The target is a bacterial addiction module toxin of the HicA family.

Target sequence: MSRLPRGLPAKKVVRALARAGFYVRRRRGGSHMILRRDQPYAQVVVPDHRSLDTGTLDNILEGAGLTIDQFLDLL

Starting nanobody, numbered sequentially along the chain: EVQLVESGGGLVQAGGSLGLSCSASGLTFSAIFRGWYRQAPGKQREFVARINLVGDAIYADTVKGRFTISRDNAKNTVYLQMNSLKPEDTAVYYCSSTYPRGDDYWGQGTLVTVSS

The two are predicted to dock like this:
Amino acid sequence: MSRLPRGLPAKKVVRALARAGFYVRRRRGGSHMILRRDQPYAQVVVPDHRSLDTGTLDNILEGAGLTIDQFLDLL
Amino acid sequence: EVQLVESGGGLVQAGGSLGLSCSASGLTFSAIFRGWYRQAPGKQREFVARINLVGDAIYADTVKGRFTISRDNAKNTVYLQMNSLKPEDTAVYYCSSTYPRGDDYWGQGTLVTVSS
């Protein structure tokens, strides 16, 4: 909790995920981005918001298979 | 099984340079982090450098400006260029690879000796 940044824009989260091998697979309805990593396979949904709450970020990291420490190193 | 093999260690005079490399095998995809750690006799293993998948690097303060980490993802190889070496850089250097879900792999180590 105290280690997850509050209010990160989706853009920064997408950049960190790209550094872990994810790419934008598609956009859904203009409000959500589907990010995929092919190996090992994972897919996460990132809301395209200016500010993401920590609960949303935590769910994204779990789906991406990233620890908090790994994510912080990728920002 | 992932296997990491370091090479390039040896004896070098203070002020000199040495390049280390570490190849990885056993997986078909690149690690999210590759890194170098070192352990001097009687001391704990310490962080030296780490590089993420897109090439952004982080260094220990003690090596900034002197060491450069790089990676070639096509060859599954990470490099450590060490310049302006000092006797305190003498250590066994270990390469590391970090995969999703916190899976870490380590090499056997390569000895670097810096003589005065």

The structures and outcomes here are computed, so each effect on binding is a presumably reasonable guess and none has been measured.

The first variant swapped the binder's Ile58 to Lys, in CDR2. The starting design had no reliable pose, so the isoleucine had no contacts to report. The swap was a predicted improvement, and the variant became the working design. Lys58 formed a salt bridge with the target's Asp73 and a hydrogen bond to its backbone. A positive charge that could reach this acidic residue probably helped settle the binder in place.

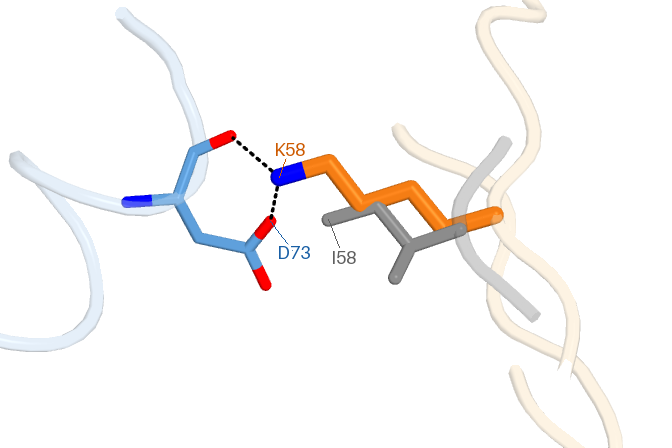
Ile58 to Lys beside the target's Asp73, with the old side chain in gray, the new one in orange and target residues in blue. Throughout, dashed lines are the polar contacts of just the one model drawn; a bond that most other predictions lack is treated as absent in the text.

In CDR1, the binder's Phe29 rested against the target's Gln39 and Pro40. Following the swap of Phe29 to Ile, the modelled complex was less stable, and the swap was dropped. No dependable pose remained. Aromatic rings stack well on proline, and a smaller, branched side chain may have failed to cover that surface.

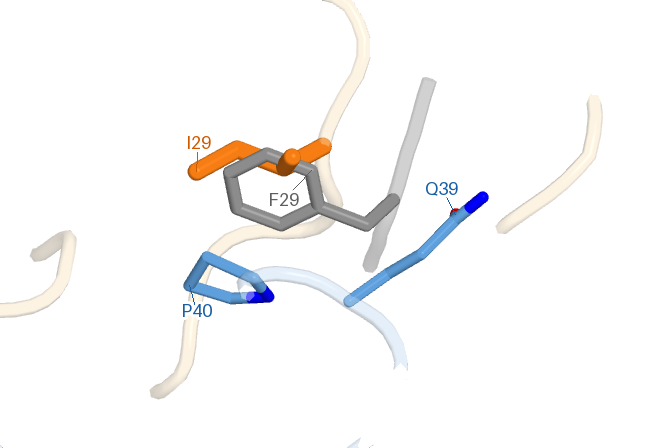
Phe29 to Ile, with the target's Gln39 and Pro40.

The binder's Arg50, in CDR2, also made a salt bridge with the target's Asp73. When Arg50 to Lys was introduced, predicted binding held roughly steady, and the working design kept its arginine. Lysine preserved the salt bridge, suggesting that either positive group could serve. Elsewhere, the binder's Ile32 shifted from the target's Gln70 to Leu74, and the binder's Tyr99 lost its hydrogen bond to Gln70.

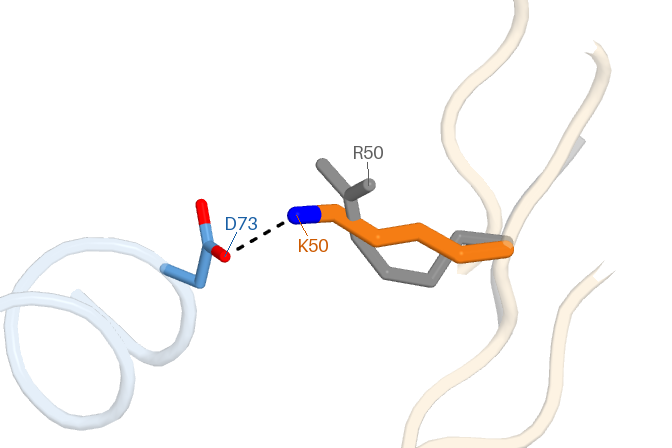
Arg50 to Lys, with the target's Asp73.

Next came Tyr99 to Asn in the binder's CDR3, where the tyrosine's backbone hydrogen-bonded to the target's Gln70. Much weaker binding was computed, and tyrosine stayed. The variant could not be placed with confidence. Asparagine has the same backbone groups, so that hydrogen bond does not explain the loss; perhaps the ring supported the loop's shape.

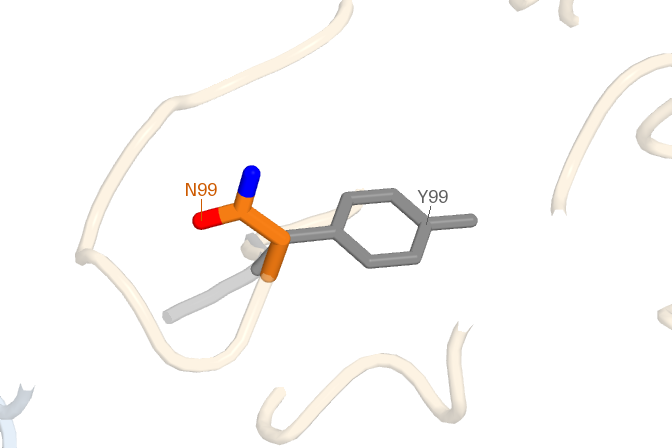
Tyr99 to Asn, laid onto the earlier design's pose, with no target residue near enough to draw.

The binder's Phe33, in CDR1, packed against Gln70, Asp73 and Leu74 on a target helix. Swapping Phe33 to Arg was a large predicted regression and was discarded. The model found no convincing pose. Although Asp73 offered a possible charge partner, a flexible, charged side chain was probably a poor substitute for a flat hydrophobic ring against Leu74.

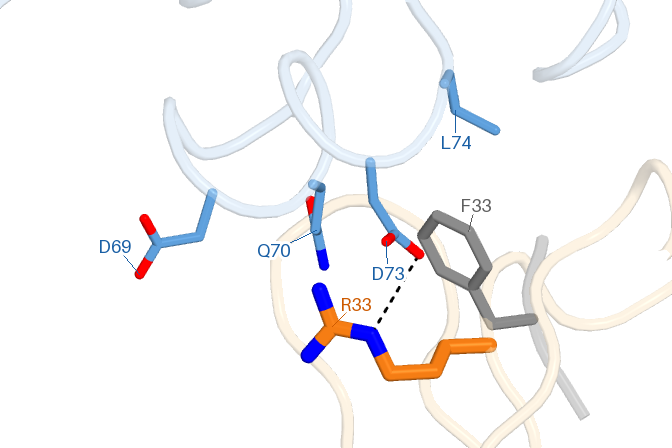
Phe33 to Arg, with the target's Asp69, Gln70, Asp73 and Leu74.

In CDR3, the binder's Pro100 lay against the target's Arg37 and Pro40. Following Pro100 to Asn, the complex was predicted to be less stable, so proline remained. The pose became uncertain. Proline both supplies a nonpolar surface and restricts the backbone, and asparagine may have fallen short in either role.

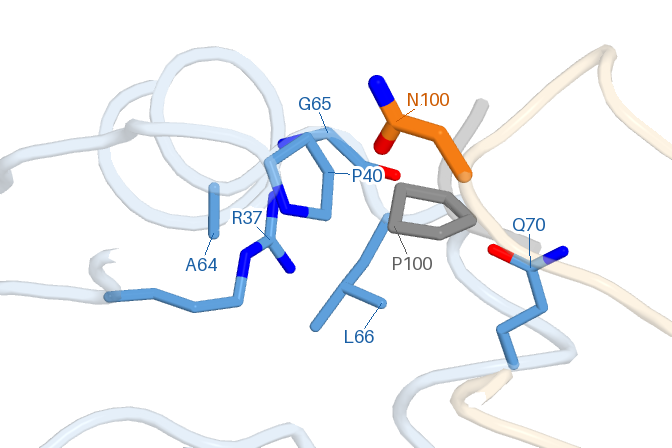
Pro100 to Asn, with nearby target residues including Arg37, Pro40 and Gly65.

Another variant swapped the binder's Tyr99 to Gln, at the position whose backbone bonded to the target's Gln70. With this swap, modelled binding declined, though less steeply than with asparagine, and the working design was unchanged. Again there was no trustworthy pose. Neither amide replaced the tyrosine, which hinted at a role for the ring that the contacts did not reveal.

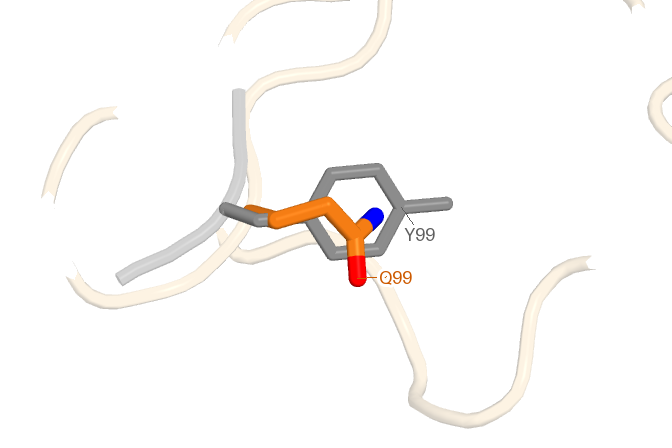
Tyr99 to Gln, with no target residue close enough to be shown.

Phe33 to Val changed the binder's ring that lay on the target's Gln70, Asp73 and Leu74. The computed binding was far weaker, and phenylalanine was retained. No clear pose emerged. Valine is hydrophobic but short, so together with the arginine result this suggested that the site needed a side chain both broad and nonpolar.

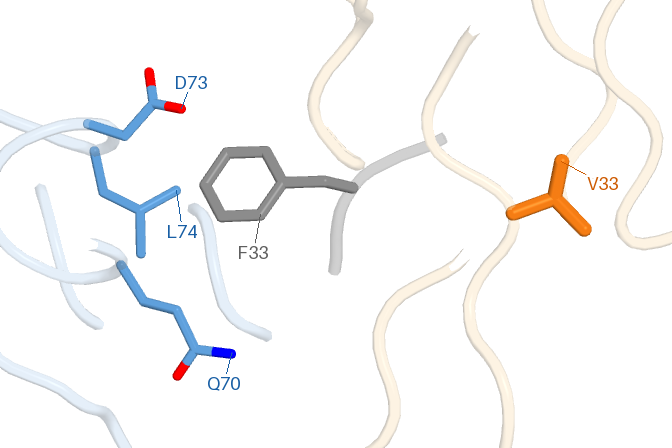
Phe33 to Val, laid onto the earlier design's pose, with the target's Gln70, Asp73 and Leu74.

The next variant combined Asn52 to Phe in CDR2 with Arg101 to Tyr in CDR3. The binder's Asn52 only grazed the target's Arg19 and Leu74, while its Arg101 packed on the target's Gly65 and shared a backbone hydrogen bond with it. The pair was a predicted improvement, and both swaps entered the working design.

Phe52 now packed against Arg19 and Leu74, whereas Tyr101 simply repeated the arginine's contacts. The binder's Arg50 gained a hydrogen bond to the target's Asp73 backbone, Lys58 moved its hydrogen bond from there to the target's Leu75 backbone, and Ile32 and Phe33 lost contact with the target's Gln70. A ring filling the space between leucine and arginine's hydrocarbon stem was a plausible cause of the gain, but this variant alone could not separate the swaps.

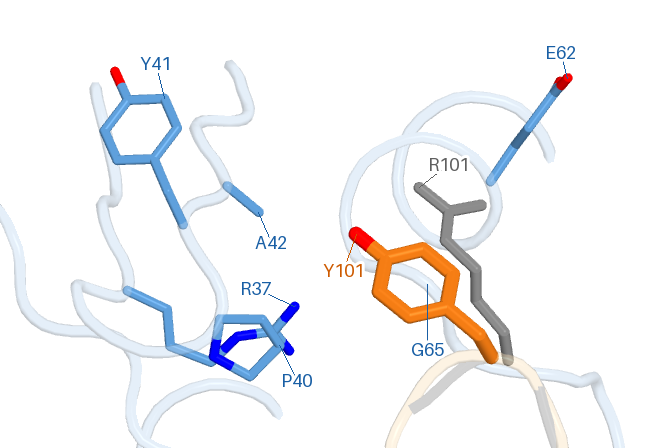
Arg101 to Tyr, one of the two swaps, with nearby target residues including Arg37, Glu62 and Gly65.

The binder's Tyr101, with its packing and backbone bond to the target's Gly65, was then swapped back to Arg. Following this reversal, the modelled complex was about equally stable, and the working design kept tyrosine. Both Gly65 contacts survived. The binder's Gly102 gained a backbone hydrogen bond to the target's Gln70, while Pro100 lost touch with the target's Arg37. Since tyrosine proved dispensable, the preceding gain most likely came from Phe52.

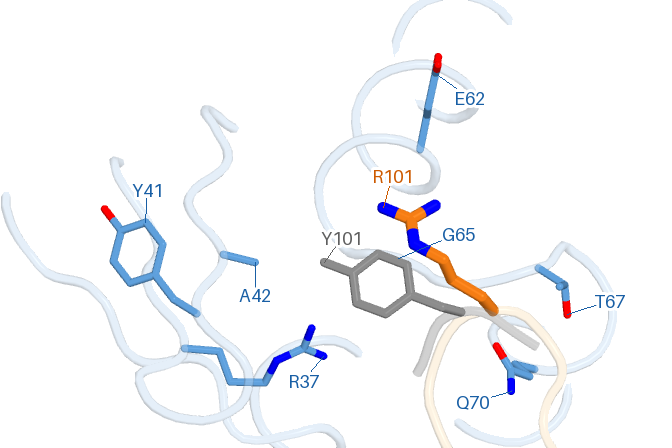
Tyr101 to Arg, with target residues including Glu62, Gly65 and Gln70.

In CDR2, the binder's Leu53 made a backbone-to-backbone hydrogen bond with the target's Arg19. When Leu53 to Phe was introduced, predicted binding improved, and the swap was carried forward. Phe53 kept the bond and added packing on the target's Ala20 and Gly21. Such small residues leave the backbone exposed, which probably gave the ring a surface to lie on.

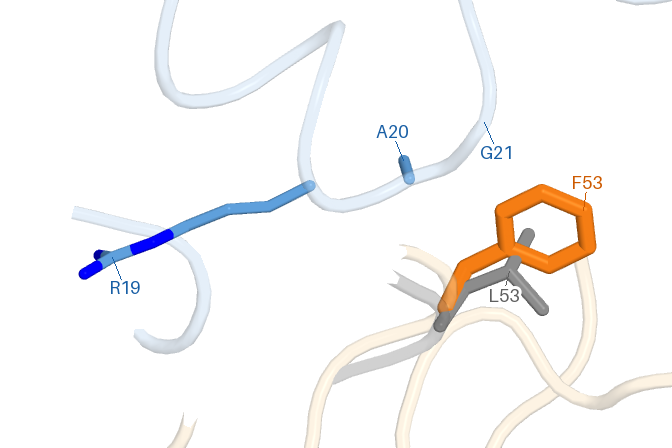
Leu53 to Phe, with the target's Arg19, Ala20 and Gly21.

Val54 to Glu was then paired with Tyr101 to Arg. The binder's Val54 had packed on the target's Arg19, and Tyr101 had its two contacts with the target's Gly65. Tighter binding was computed, and the working design took both swaps.

Glu54 packed on the target's Ala18, and Arg101 kept the Gly65 contacts. The binder's Asp56 gained a salt bridge with the target's Arg15. The binder's Gly102 gained a backbone bond to the target's Gln70 as Asp104 lost its bond there, and Pro100 left the target's Arg37. Because Tyr101 to Arg had been neutral earlier, Glu54 was the likelier contributor, though it was not tested alone. Its negative charge may have suited this arginine-rich helix even without a salt bridge of its own.

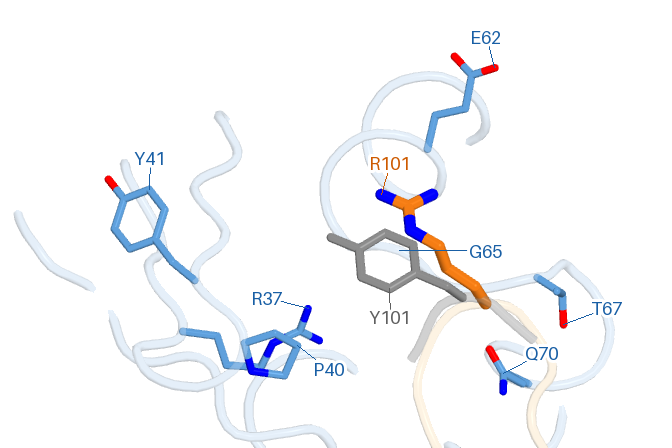
Tyr101 to Arg in the paired variant, with target residues including Arg37, Glu62, Gly65 and Gln70.

The binder's Thr98, in CDR3, packed against the target's Gln70. Thr98 to Ser was predicted to improve on the working design and was adopted. Ser98 hydrogen-bonded to Gln70, and the binder's Phe33 regained its packing on the same residue. Removing threonine's methyl group may have made room for the hydroxyl and the ring to meet the glutamine together.

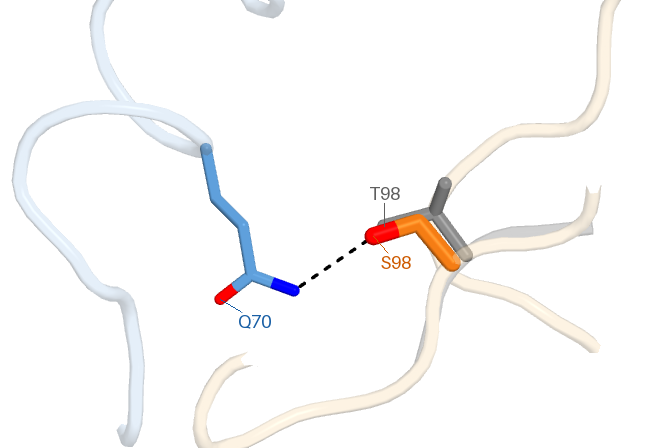
Thr98 to Ser, with the target's Gln70.

Phe52 to Asn restored the binder's original residue where the ring packed on the target's Arg19 and Leu74. After this swap, the modelled complex was much less stable, so phenylalanine stayed. Asn52 touched Arg19 but not Leu74. The binder's Arg50 and Glu54 lost hydrogen bonds to the backbones of the target's Asp73 and Arg19, respectively. The binder's Lys58 returned to Asp73, and Ile32 slid from the target's Gln70 to Leu74, evidently without compensating. This single swap supported the idea that Phe52 anchored CDR2 across two target helices.

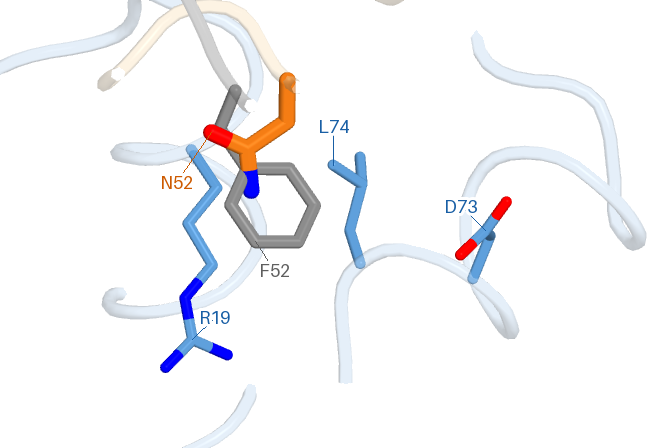
Phe52 to Asn, with the target's Arg19, Asp73 and Leu74.

By now the binder's Arg101 hydrogen-bonded to the backbone of the target's Glu62, besides making both Gly65 contacts. When Arg101 to Pro was introduced, predicted binding declined, and the swap was set aside. Proline still packed on Gly65, and the binder's Pro100 regained the target's Arg37, but both hydrogen bonds disappeared. Since tyrosine had served about as well as arginine, the likelier problem was proline's backbone, which is constrained and has no NH to donate.

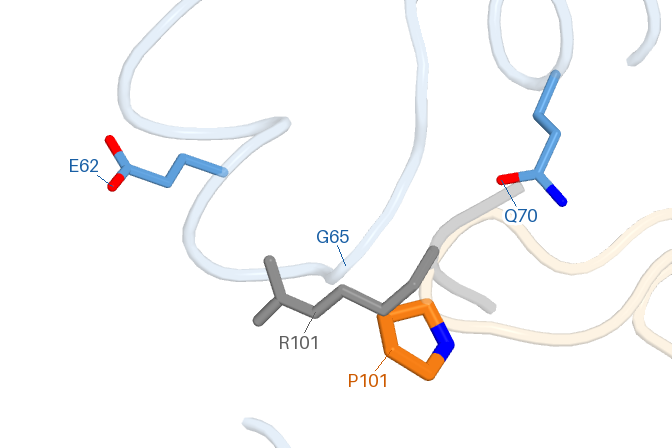
Arg101 to Pro, with the target's Glu62, Gly65 and Gln70.

Asp56 to Tyr, in CDR2, came together with Pro100 to Asn. The binder's Asp56 formed salt bridges with the target's Arg15 and Arg19, and Pro100 rested on the target's Pro40. Far weaker binding was computed, and neither swap was kept. The variant had no reliable pose. Asn100 had already been unfavorable alone, and removing the charge that paired with two arginines plausibly added to the cost, but their shares could not be separated.

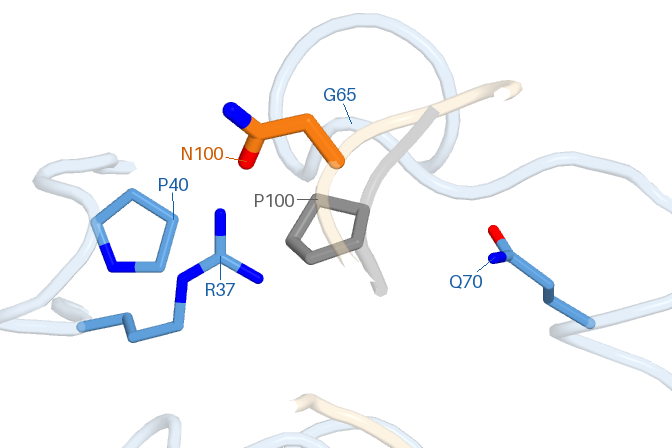
Pro100 to Asn in the paired variant, with the target's Arg37, Pro40, Gly65 and Gln70.

Ser98 to Glu replaced the binder's hydroxyl that hydrogen-bonded to the target's Gln70. This was a large predicted regression, and serine remained. Glu98 still bonded to Gln70, but the binder's Phe33 lost its packing there. Serine had outperformed both threonine and glutamate, suggesting a cramped site where extra bulk, and perhaps a partly buried charge, cost more than a hydrogen bond repaid.

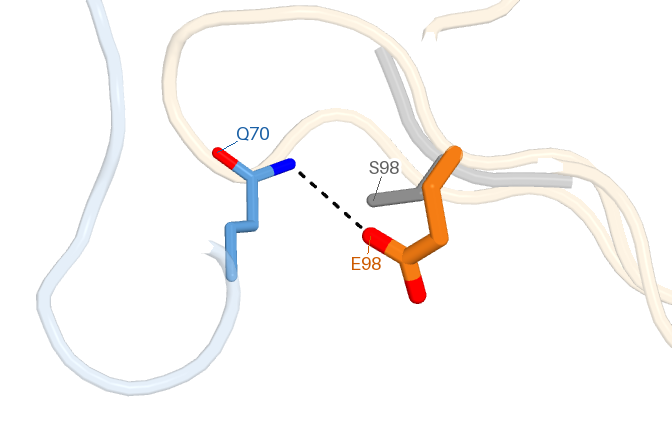
Ser98 to Glu, with the target's Gln70.

Phe52 to Arg was combined with Arg101 to Ile. The binder's Phe52 packed on the target's Arg19 and Leu74, while Arg101 engaged the target's Glu62 and Gly65. Following these swaps, the complex was predicted to be far less stable, and both were discarded. No credible pose was found. Arg52 would have put a positive charge beside Arg19 while removing the ring, and branched Ile101 might have strained the loop, but neither was tested alone.

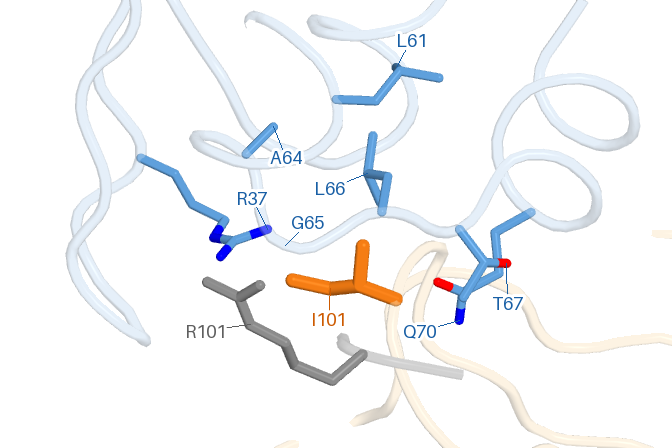
Arg101 to Ile, laid onto the earlier design's pose, with target residues including Arg37, Gly65 and Gln70.

The best design overall was the working design established by Thr98 to Ser. It carried Asn52 to Phe, Leu53 to Phe, Val54 to Glu, Ile58 to Lys and Thr98 to Ser, with position 101 back at its original arginine. It had a confidently modelled interface and far better predicted binding than the start.

Final sequence: EVQLVESGGGLVQAGGSLGLSCSASGLTFSAIFRGWYRQAPGKQREFVARIFFEGDAKYADTVKGRFTISRDNAKNTVYLQMNSLKPEDTAVYYCSSSYPRGDDYWGQGTLVTVSS

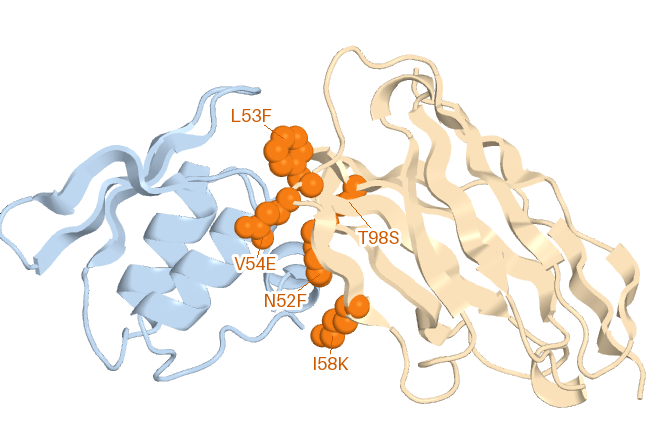
The whole final complex, with the target in pale blue, the binder in pale orange and the side chains that differ from the start as orange spheres.

Against this target, the predictions favor aromatic packing flanked by matched charges. The binder's Phe33 and Phe52 carried the center, covering the target's Gln70, Asp73, Leu74 and Arg19, while Phe53 extended over Ala20 and Gly21. Acidic residues at binder positions 54 and 56 appeared to suit the helix bearing the target's Arg15 and Arg19. A positive residue at 50 paired with the target's Asp73, and Lys58 ended up bonded to the backbone of the target's Leu75.

Toward CDR3, the predictions favor a small serine at binder position 98 for the target's Gln70, tyrosine at 99, and Phe29 and Pro100 against the target's Pro40. Position 101 accepted arginine or tyrosine, both of which kept the backbone bond to the target's Gly65. The changes predicted to be worth avoiding were smaller or charged replacements for the rings at 29, 33 and 52, amides at 99 and 100, glutamate at 98, and proline at 101.